# Changing a minibinder step by step against an ATP synthase subunit

Target sequence: MSDFHLTIRTPDKDVFSGVVSSVSFHAEDGQAQVLAHHASYMATIQFSTVKVDGETGGASYLARSGFFHFDHKKNEALLLCIYCEEQSEVSYQTVEEYLKFLASELEKGDLSDFQVLYLKGEKLAVEKQVKTKEA

Starting binder sequence: NRKEKRKQFKDDLDDLFDEFKEIFDEVIEENGLDEDDESYKELKKSKKSQQKELKQLNRHANFLLKQ

In silico complex, binder last:
């Protein structure tokens, strides 16, 4: 079988729970893609888009402060994160709060070089989105 | 419940902590590494970094439970 069960969970709700064919994200050590029957794997996510593909189509999420685990024996994945929203539902208020969060994280200085580069790129992309909406 | 969901999140996180302790030993055993091996030193450094991040996530989760 080419599928596995994925749960994406925050402290307040389950953001996704279902059978998928792949999940992709930027971990601390680089881009990751996980497929069914992957070896047991753990990764931390400071900030990333999370792309999920499955039988019923794909979805994209925006995740922050997460920890990903694939359990080889169970063929199951769990992503625990403090913040996660599907990208199609990002509100204008959420975008502005998100920009403040990104700036705050960059000021802390406790990120890896990769995480800094990723956050700076995401900040620029989000700033462009806000400018376009105001124009 | 928000409080019930936060408890579930913390329980899931505790389970991941337990699994995290085991993964390091599994990789060492599967590859026959010992303390003198360069791969062992690199794996230990990576584990230390991940553990730090996981502890910060745990502190955040505990804070949310107390609100």
């Amino acid at each position: 079988m080419s599928d596995f069960h994925l749960t994406i969970r925050t402290p307040d709700k389950d953001v996704f729970s279902g059978v998928v064919s792949s999940v992709s994200f930027h971990a601390e050590d680089g881009q990751a893609q996980v497929l069914a029957h992957h070896a047991s794997y753990m990764a931390t996510i400071q900030f990333s888009t999370v792309k999920v593909d499955g039988e019923t189509g794909g979805a994209s999420y925006l995740a922050r402060s997460g920890f990903f685990h694939f359990d080889h024996k169970k063929n199951e994945a769990l992503l625990l994160c403090i913040y996660c929203e599907e990208q199609s539902e990002v509100s204008y208020q959420t975008v502005e709060e998100y920009l403040k969060f990104l700036a705050s994280e960059l000021e802390k200085g406790d990120l890896s070089d990769f995480q800094v580069l990723y956050l700076k790129g995401e900040k620029l992309a989000v700033e462009k989105q806000v400018k376009t909406k105001e124009a | 419940n928000r409080k019930e969901k936060r408890k579930q999140f913390k329980d899931d996180l505790d389970d991941l902590f337990d699994e995290f302790k085991e993964i390091f030993d599994e990789v060492i055993e599967e590859n026959g590494l010992d303390e003198d091996d360069e791969s062992y030193k690199e794996l230990k450094k990576s584990k230390k970094s991940q553990q730090k991040e996981l502890k910060q996530l745990n502190r955040h989760a505990n804070f949310l439970l107390k609100q």

The target was an ATP synthase F1 complex delta/epsilon subunit N-terminal domain-containing protein from unclassified Candidatus Peregrinibacteria. The site lay mostly on its strands, where Met42, Phe67, Leu80 and Ile82 formed a hydrophobic surface bordered by Arg9, His69 and a loop carrying Pro11 and Asp12. The 67-residue binder laid two helices across it.

Every structure and every effect on binding described here was computed, and none was measured.

## Step 1: L13V/H60L

The complex with the binder bearing L13V/H60L was predicted to be tighter than the starting one. On the binder's first helix, Val13 only grazed target Leu80, which Leu13 had rested against. On the second, Leu60 took over the contact of His60 with target Ile82. Leucine may suit that aliphatic partner better, but neither change was tested alone. Both were carried forward.

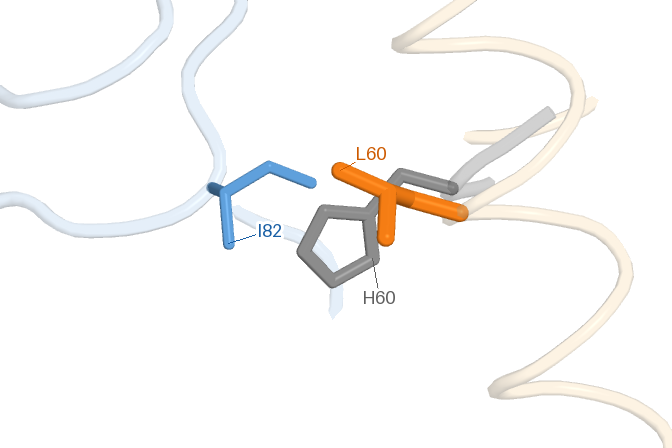
H60L beside target Ile82, with the old side chain in gray, the new one in orange and the target in blue. The close-ups each come from a single predicted structure, whose polar contacts are dashed; some don't hold up in repeat predictions, and the text doesn't count them.

## Step 2: R6D

Once R6D was in the sequence, predicted affinity was lower. Binder Arg6 had lain against target Pro11, shared a backbone hydrogen bond with it and formed a salt bridge with target Asp12. Aspartate kept only a faint touch on the proline, and its negative charge was probably unwelcome beside this acidic loop. The change was dropped.

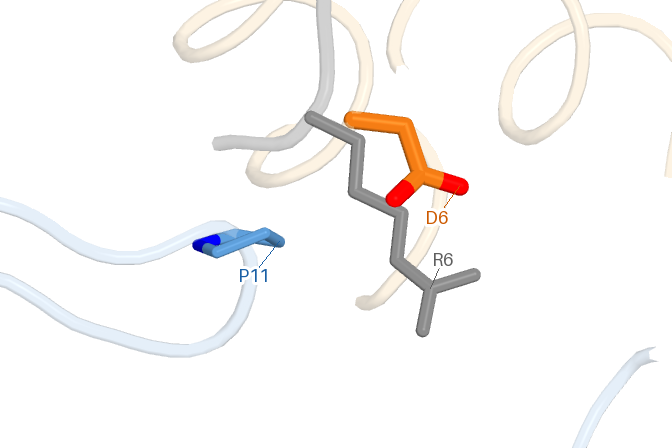
R6D beside target Pro11, with the old binder laid onto the new pose.

## Step 3: R6L/Q8D

When R6L/Q8D went into the binder, modelled affinity held, and the pair was not kept. Binder Leu6 lost the salt bridge but preserved both the packing and the backbone hydrogen bond with target Pro11. Binder Asp8 touched target Arg9, as glutamine had. Together with step 2, this suggested that the fit against the proline mattered more than the salt bridge.

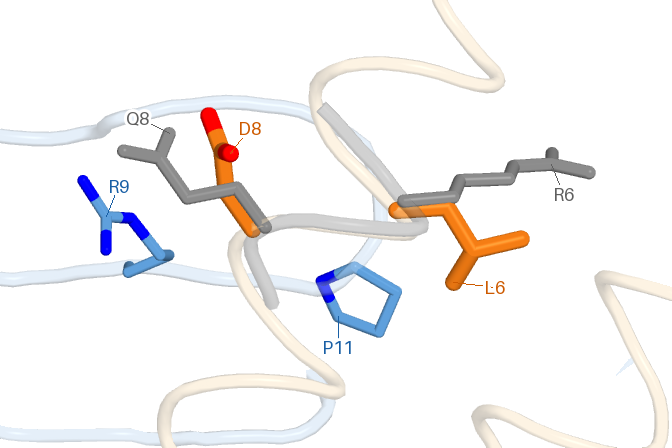
R6L/Q8D near target Arg9 and Pro11, with the old binder laid onto the new pose.

## Step 4: L16P/E26K

With L16P/E26K, the complex was predicted to be far looser than with the best design so far. Binder Leu16 had touched target Phe67 and His69, and binder Glu26 had paired with target Lys73. The variant could not be placed reliably and was discarded. Proline probably disrupted the first helix, although the charge reversal may also have hurt.

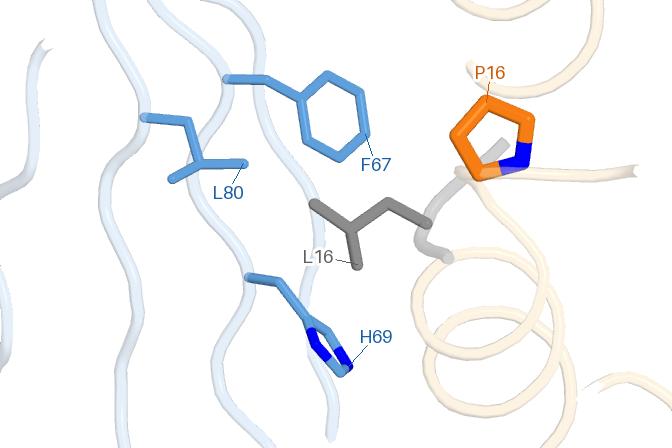
L16P laid onto the earlier pose, near target Phe67, His69 and Leu80.

## Step 5: L16T/F20A

With L16T/F20A in the sequence, computed affinity was lower, so both changes were dropped. Binder Thr16 kept target Phe67 but traded target His69 for Met42, which binder Ala20 still reached. Both new side chains were smaller and probably covered less hydrophobic surface. Farther along the helix, contacts with target Ser40 and Lys73 also disappeared.

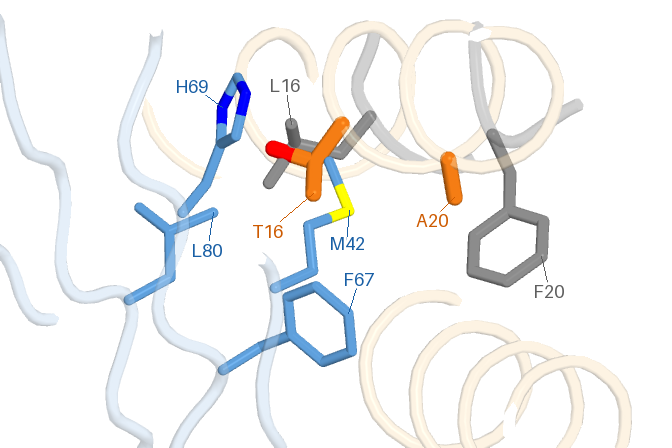
L16T/F20A among target Met42, Phe67, His69 and Leu80.

## Step 6: F24P

Putting F24P into the binder made predicted affinity fall. Binder Phe24 had leaned on target Met42, whereas proline made no lasting contact, and neighbouring binder residues Ile23 and Val27 lost contacts too. Proline lacks the amide hydrogen that a helix uses, so local distortion was a plausible cause. Phenylalanine stayed.

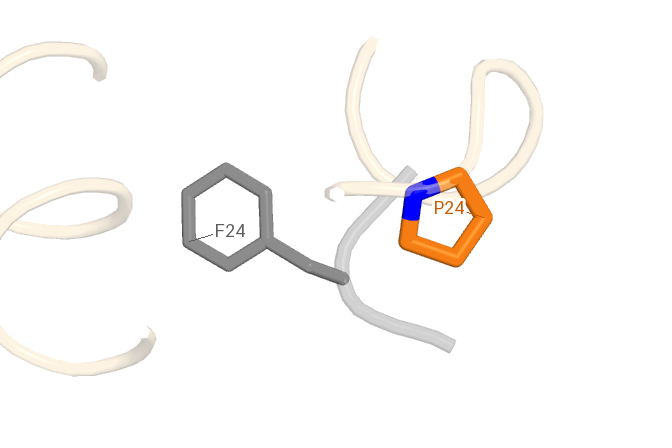
F24P, with the old binder laid onto the new pose and no target residue close enough to draw.

## Step 7: D11K/K41L/Q50N

The complex bearing D11K/K41L/Q50N was predicted to be about as tight as before. Binder positions 11 and 41 had no steady contact with either set of side chains. At binder position 50, the shorter asparagine exchanged a hydrogen bond to the backbone of target Met42 for bonds to target Thr44, possibly an even trade. None of the changes was kept.

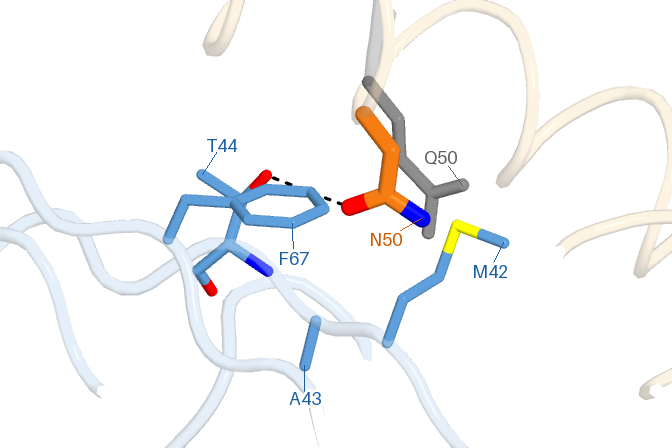
Q50N near target Met42, Ala43, Thr44 and Phe67, with the old binder laid onto the new pose.

## Step 8: F9S

Once F9S was in place, expected affinity was far lower. Binder Phe9 had nestled among target Arg9, Thr10, Pro11, Leu80 and Cys81. With serine, no dependable binding arrangement emerged, probably because a small polar group could not fill the space left by the ring. The change was rejected.

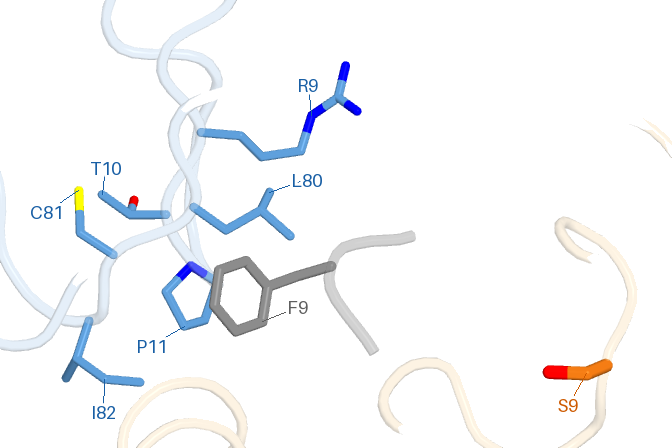
F9S laid onto the earlier pose, among target Arg9, Thr10, Pro11, Leu80, Cys81 and Ile82.

## Step 9: E19A/Q50N/F63Y

When E19A/Q50N/F63Y entered the binder, predicted affinity rose. Binder Ala19 brushed target Met42 and His69, where glutamate had held no steady contact. Binder Asn50 kept the hydrogen bond to the backbone of target Met42 and added one to target Thr44. Binder position 63 made no lasting contact before or after.

Removing a charge beside the hydrophobic surface may have helped, as may the new bond. However, Q50N had brought no gain in different company in step 7, and no single change could be credited. All three were carried forward.

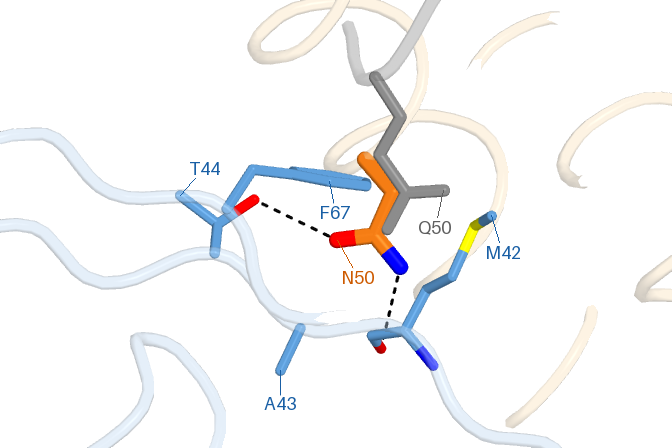
Q50N beside target Met42, Ala43, Thr44 and Phe67.

## Step 10: F9L/E30D

The binder bearing F9L/E30D was predicted to form a far looser complex than the new best design so far. Binder Phe9 had sat against target Thr10, Pro11 and Leu80, while binder Glu30 had hydrogen-bonded to target Ser40 and touched target His72. Shrinking both may have weakened the hold at each end of the first helix. The variant found no reliable placement and was dropped.

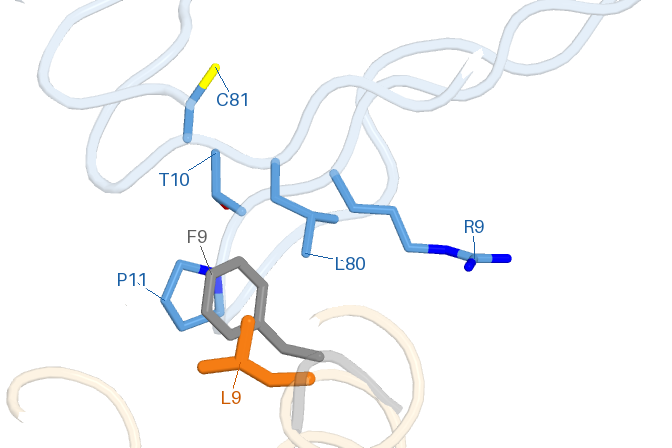
F9L laid onto the earlier pose, near target Arg9, Thr10, Pro11, Leu80 and Cys81.

## Step 11: L16K/E30R

Once L16K/E30R was in the sequence, modelled affinity was far lower. Binder Lys16 hydrogen-bonded to target His69 and touched target Phe67, but gave up leucine's contacts with target Leu78 and Leu80. Binder Arg30 lost the bonds to target Ser40. A charge on the hydrophobic surface and the loss of a polar anchor could both have contributed. Neither change was kept.

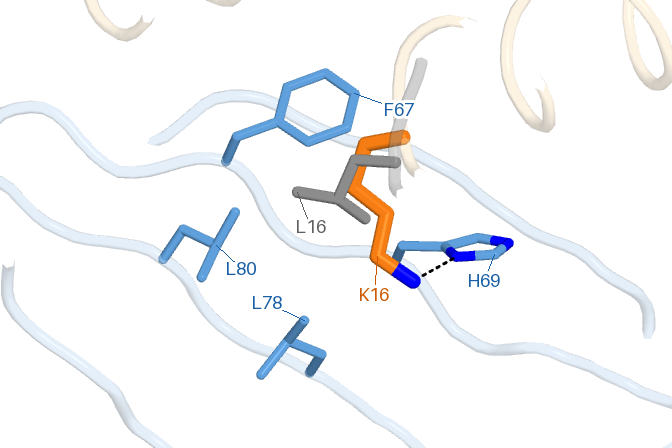
L16K among target Phe67, His69, Leu78 and Leu80.

## Step 12: L60K

With L60K in the binder, computed affinity held. Binder Lys60 lay against target Ile82 as leucine had, presumably through the hydrocarbon part of its side chain. This position therefore seemed not to need a strictly hydrophobic residue. With nothing gained, leucine stayed.

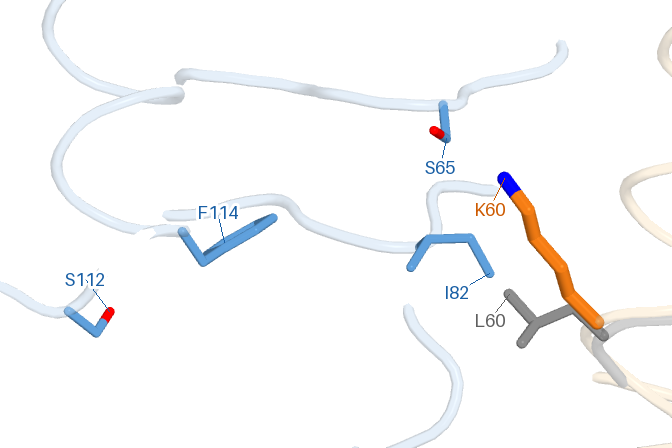
L60K near target Ser65, Ile82, Ser112 and Phe114.

## Step 13: K5R/A19T/E30Y

The complex with K5R/A19T/E30Y was predicted to be far looser, and the variant was set aside. Binder Arg5 still touched target Asp12 but lost lysine's salt bridge to target Asp14, and binder Thr19 lost alanine's light contacts. Binder Tyr30 rested on target Ala39 instead of bonding to target Ser40. The missing polar interactions were a plausible cause, though their shares could not be separated.

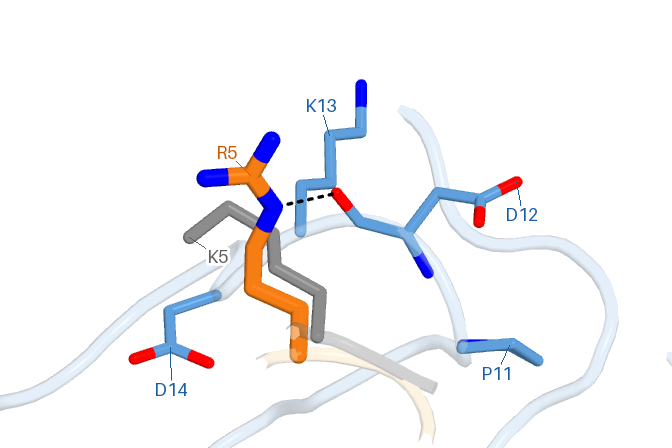
K5R beside target Pro11, Asp12, Lys13 and Asp14.

## Step 14: R6I/L16Y/E30Y

With R6I/L16Y/E30Y in the sequence, predicted affinity was lower. Binder Tyr16 retained leucine's partners, reached target Phe67 and hydrogen-bonded to target His69, so there appeared to be room for a ring. However, binder Ile6 lost the salt bridge to target Asp12, and binder Tyr30 again lacked the bonds to target Ser40. Any benefit at position 16 remained unproven, and all three changes were dropped.

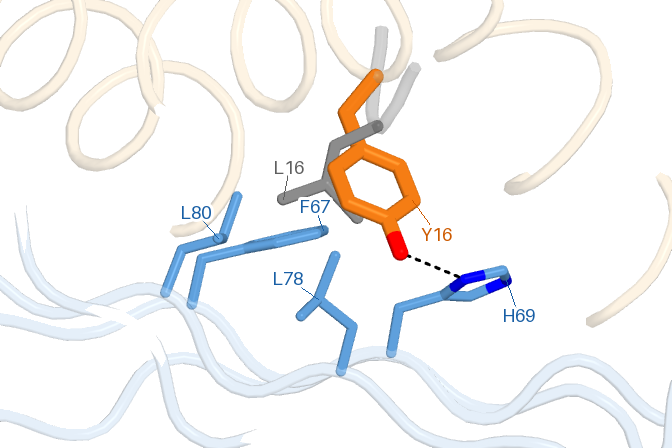
L16Y among target Phe67, His69, Leu78 and Leu80.

## Step 15: F9Y/I23E/E53Y

When F9Y/I23E/E53Y went in, expected affinity fell. Binder Tyr9 kept phenylalanine's contacts, and binder Tyr53 added hydrogen bonds to the backbone of target Ile45 and Gly66. Binder Glu23 bonded to target His69 but lost isoleucine's packing against target Tyr41 and Met42. That loss, along with others elsewhere on the first helix, may have outweighed the new bonds. The set was not kept.

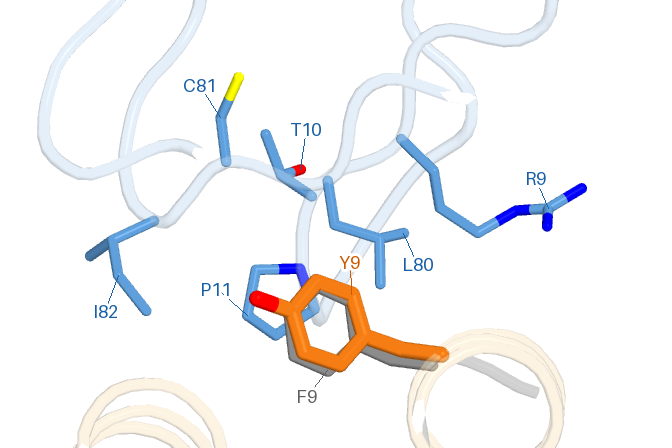
F9Y among target Arg9, Thr10, Pro11, Leu80, Cys81 and Ile82.

## Step 16: F9L

The complex bearing F9L alone was predicted to be far looser. Without its ring against target Thr10, Pro11 and Leu80, the binder could not be positioned with confidence. This change was thus enough to produce the kind of loss seen in step 10, leaving the effect of E30D unknown. Leucine is hydrophobic too, so the size and flat shape of the ring probably mattered. Binder Phe9 stayed.

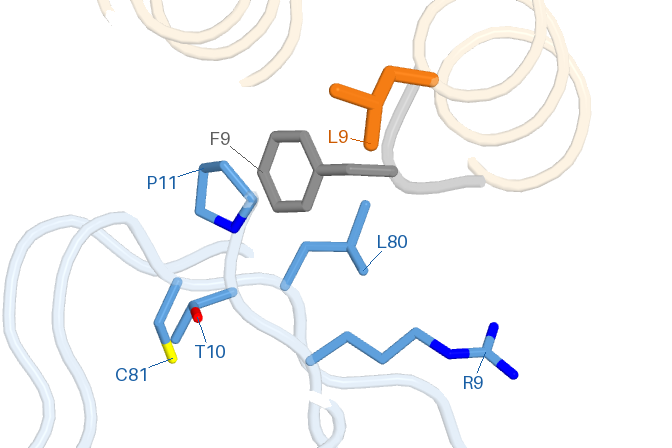
F9L laid onto the earlier pose, beside target Arg9, Thr10, Pro11, Leu80 and Cys81.

## Step 17: Q56S

Once Q56S was in the sequence, predicted affinity was higher, and the change was kept. Position 56, on the binder's second helix, had no steady target contact as either residue, and binder Asn50 lost its bond to the backbone of target Met42. The contacts did not explain the gain.

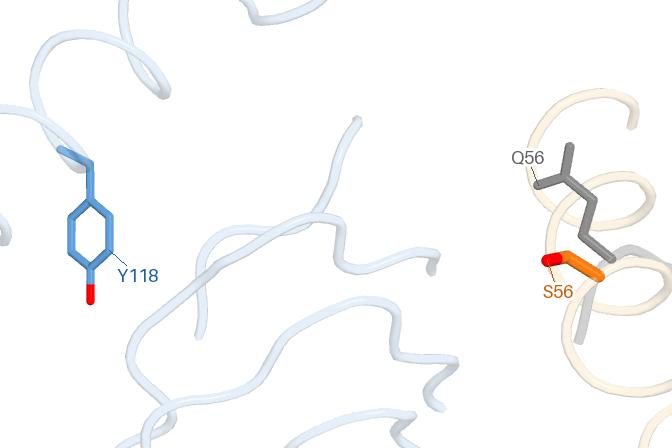
Q56S near target Tyr118.

## The final design

The best design overall was: NRKEKRKQFKDDVDDLFDAFKEIFDEVIEENGLDEDDESYKELKKSKKSNQKELKSLNRLANYLLKQ

It carried L13V/E19A/Q50N/Q56S/H60L/F63Y and was predicted to bind far better than the starting design, with a confidently modelled interface.

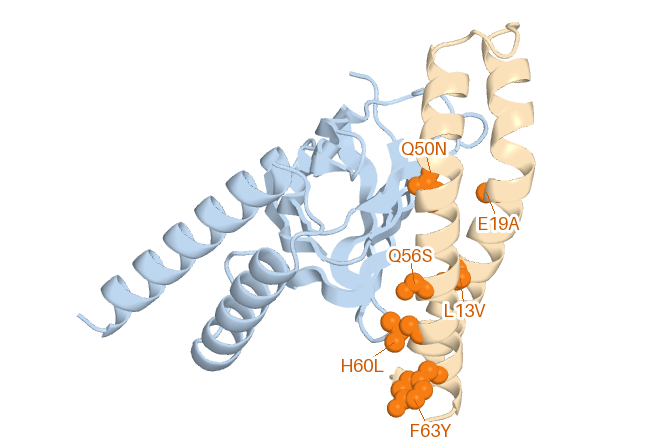
The whole final complex, with the target in pale blue, the binder in pale orange and the side chains that differ from the start as orange spheres.

## What this target wants from a binder

The predictions most clearly favored an aromatic ring at binder position 9, against target Thr10, Pro11 and Leu80. Phenylalanine served there, while tyrosine kept the contacts but was never tried alone. Combined changes also pointed to sizeable hydrophobic residues along the first helix: binder Leu16 over target Phe67, His69, Leu78 and Leu80, and binder Phe20 and Ile23 on target Met42.

Around that core, the favored design paired binder Lys5 with target Asp14, binder Asp12 with target Arg9, binder Glu30 with target Ser40 and binder Asn50 with target Thr44, although none of these was tested in isolation. Binder position 6 accepted arginine or leucine beside target Pro11, and binder position 60 accepted leucine or lysine against target Ile82. Serine was preferred to glutamine at binder position 56, for no evident reason.

In the binder, the predictions argued against serine or leucine at position 9, aspartate at 6 and proline within the first helix. Less directly, they disfavored shrinking or charging the hydrophobic core and replacing Glu30. Variants that gained hydrogen bonds while giving up core packing were predicted to bind less well.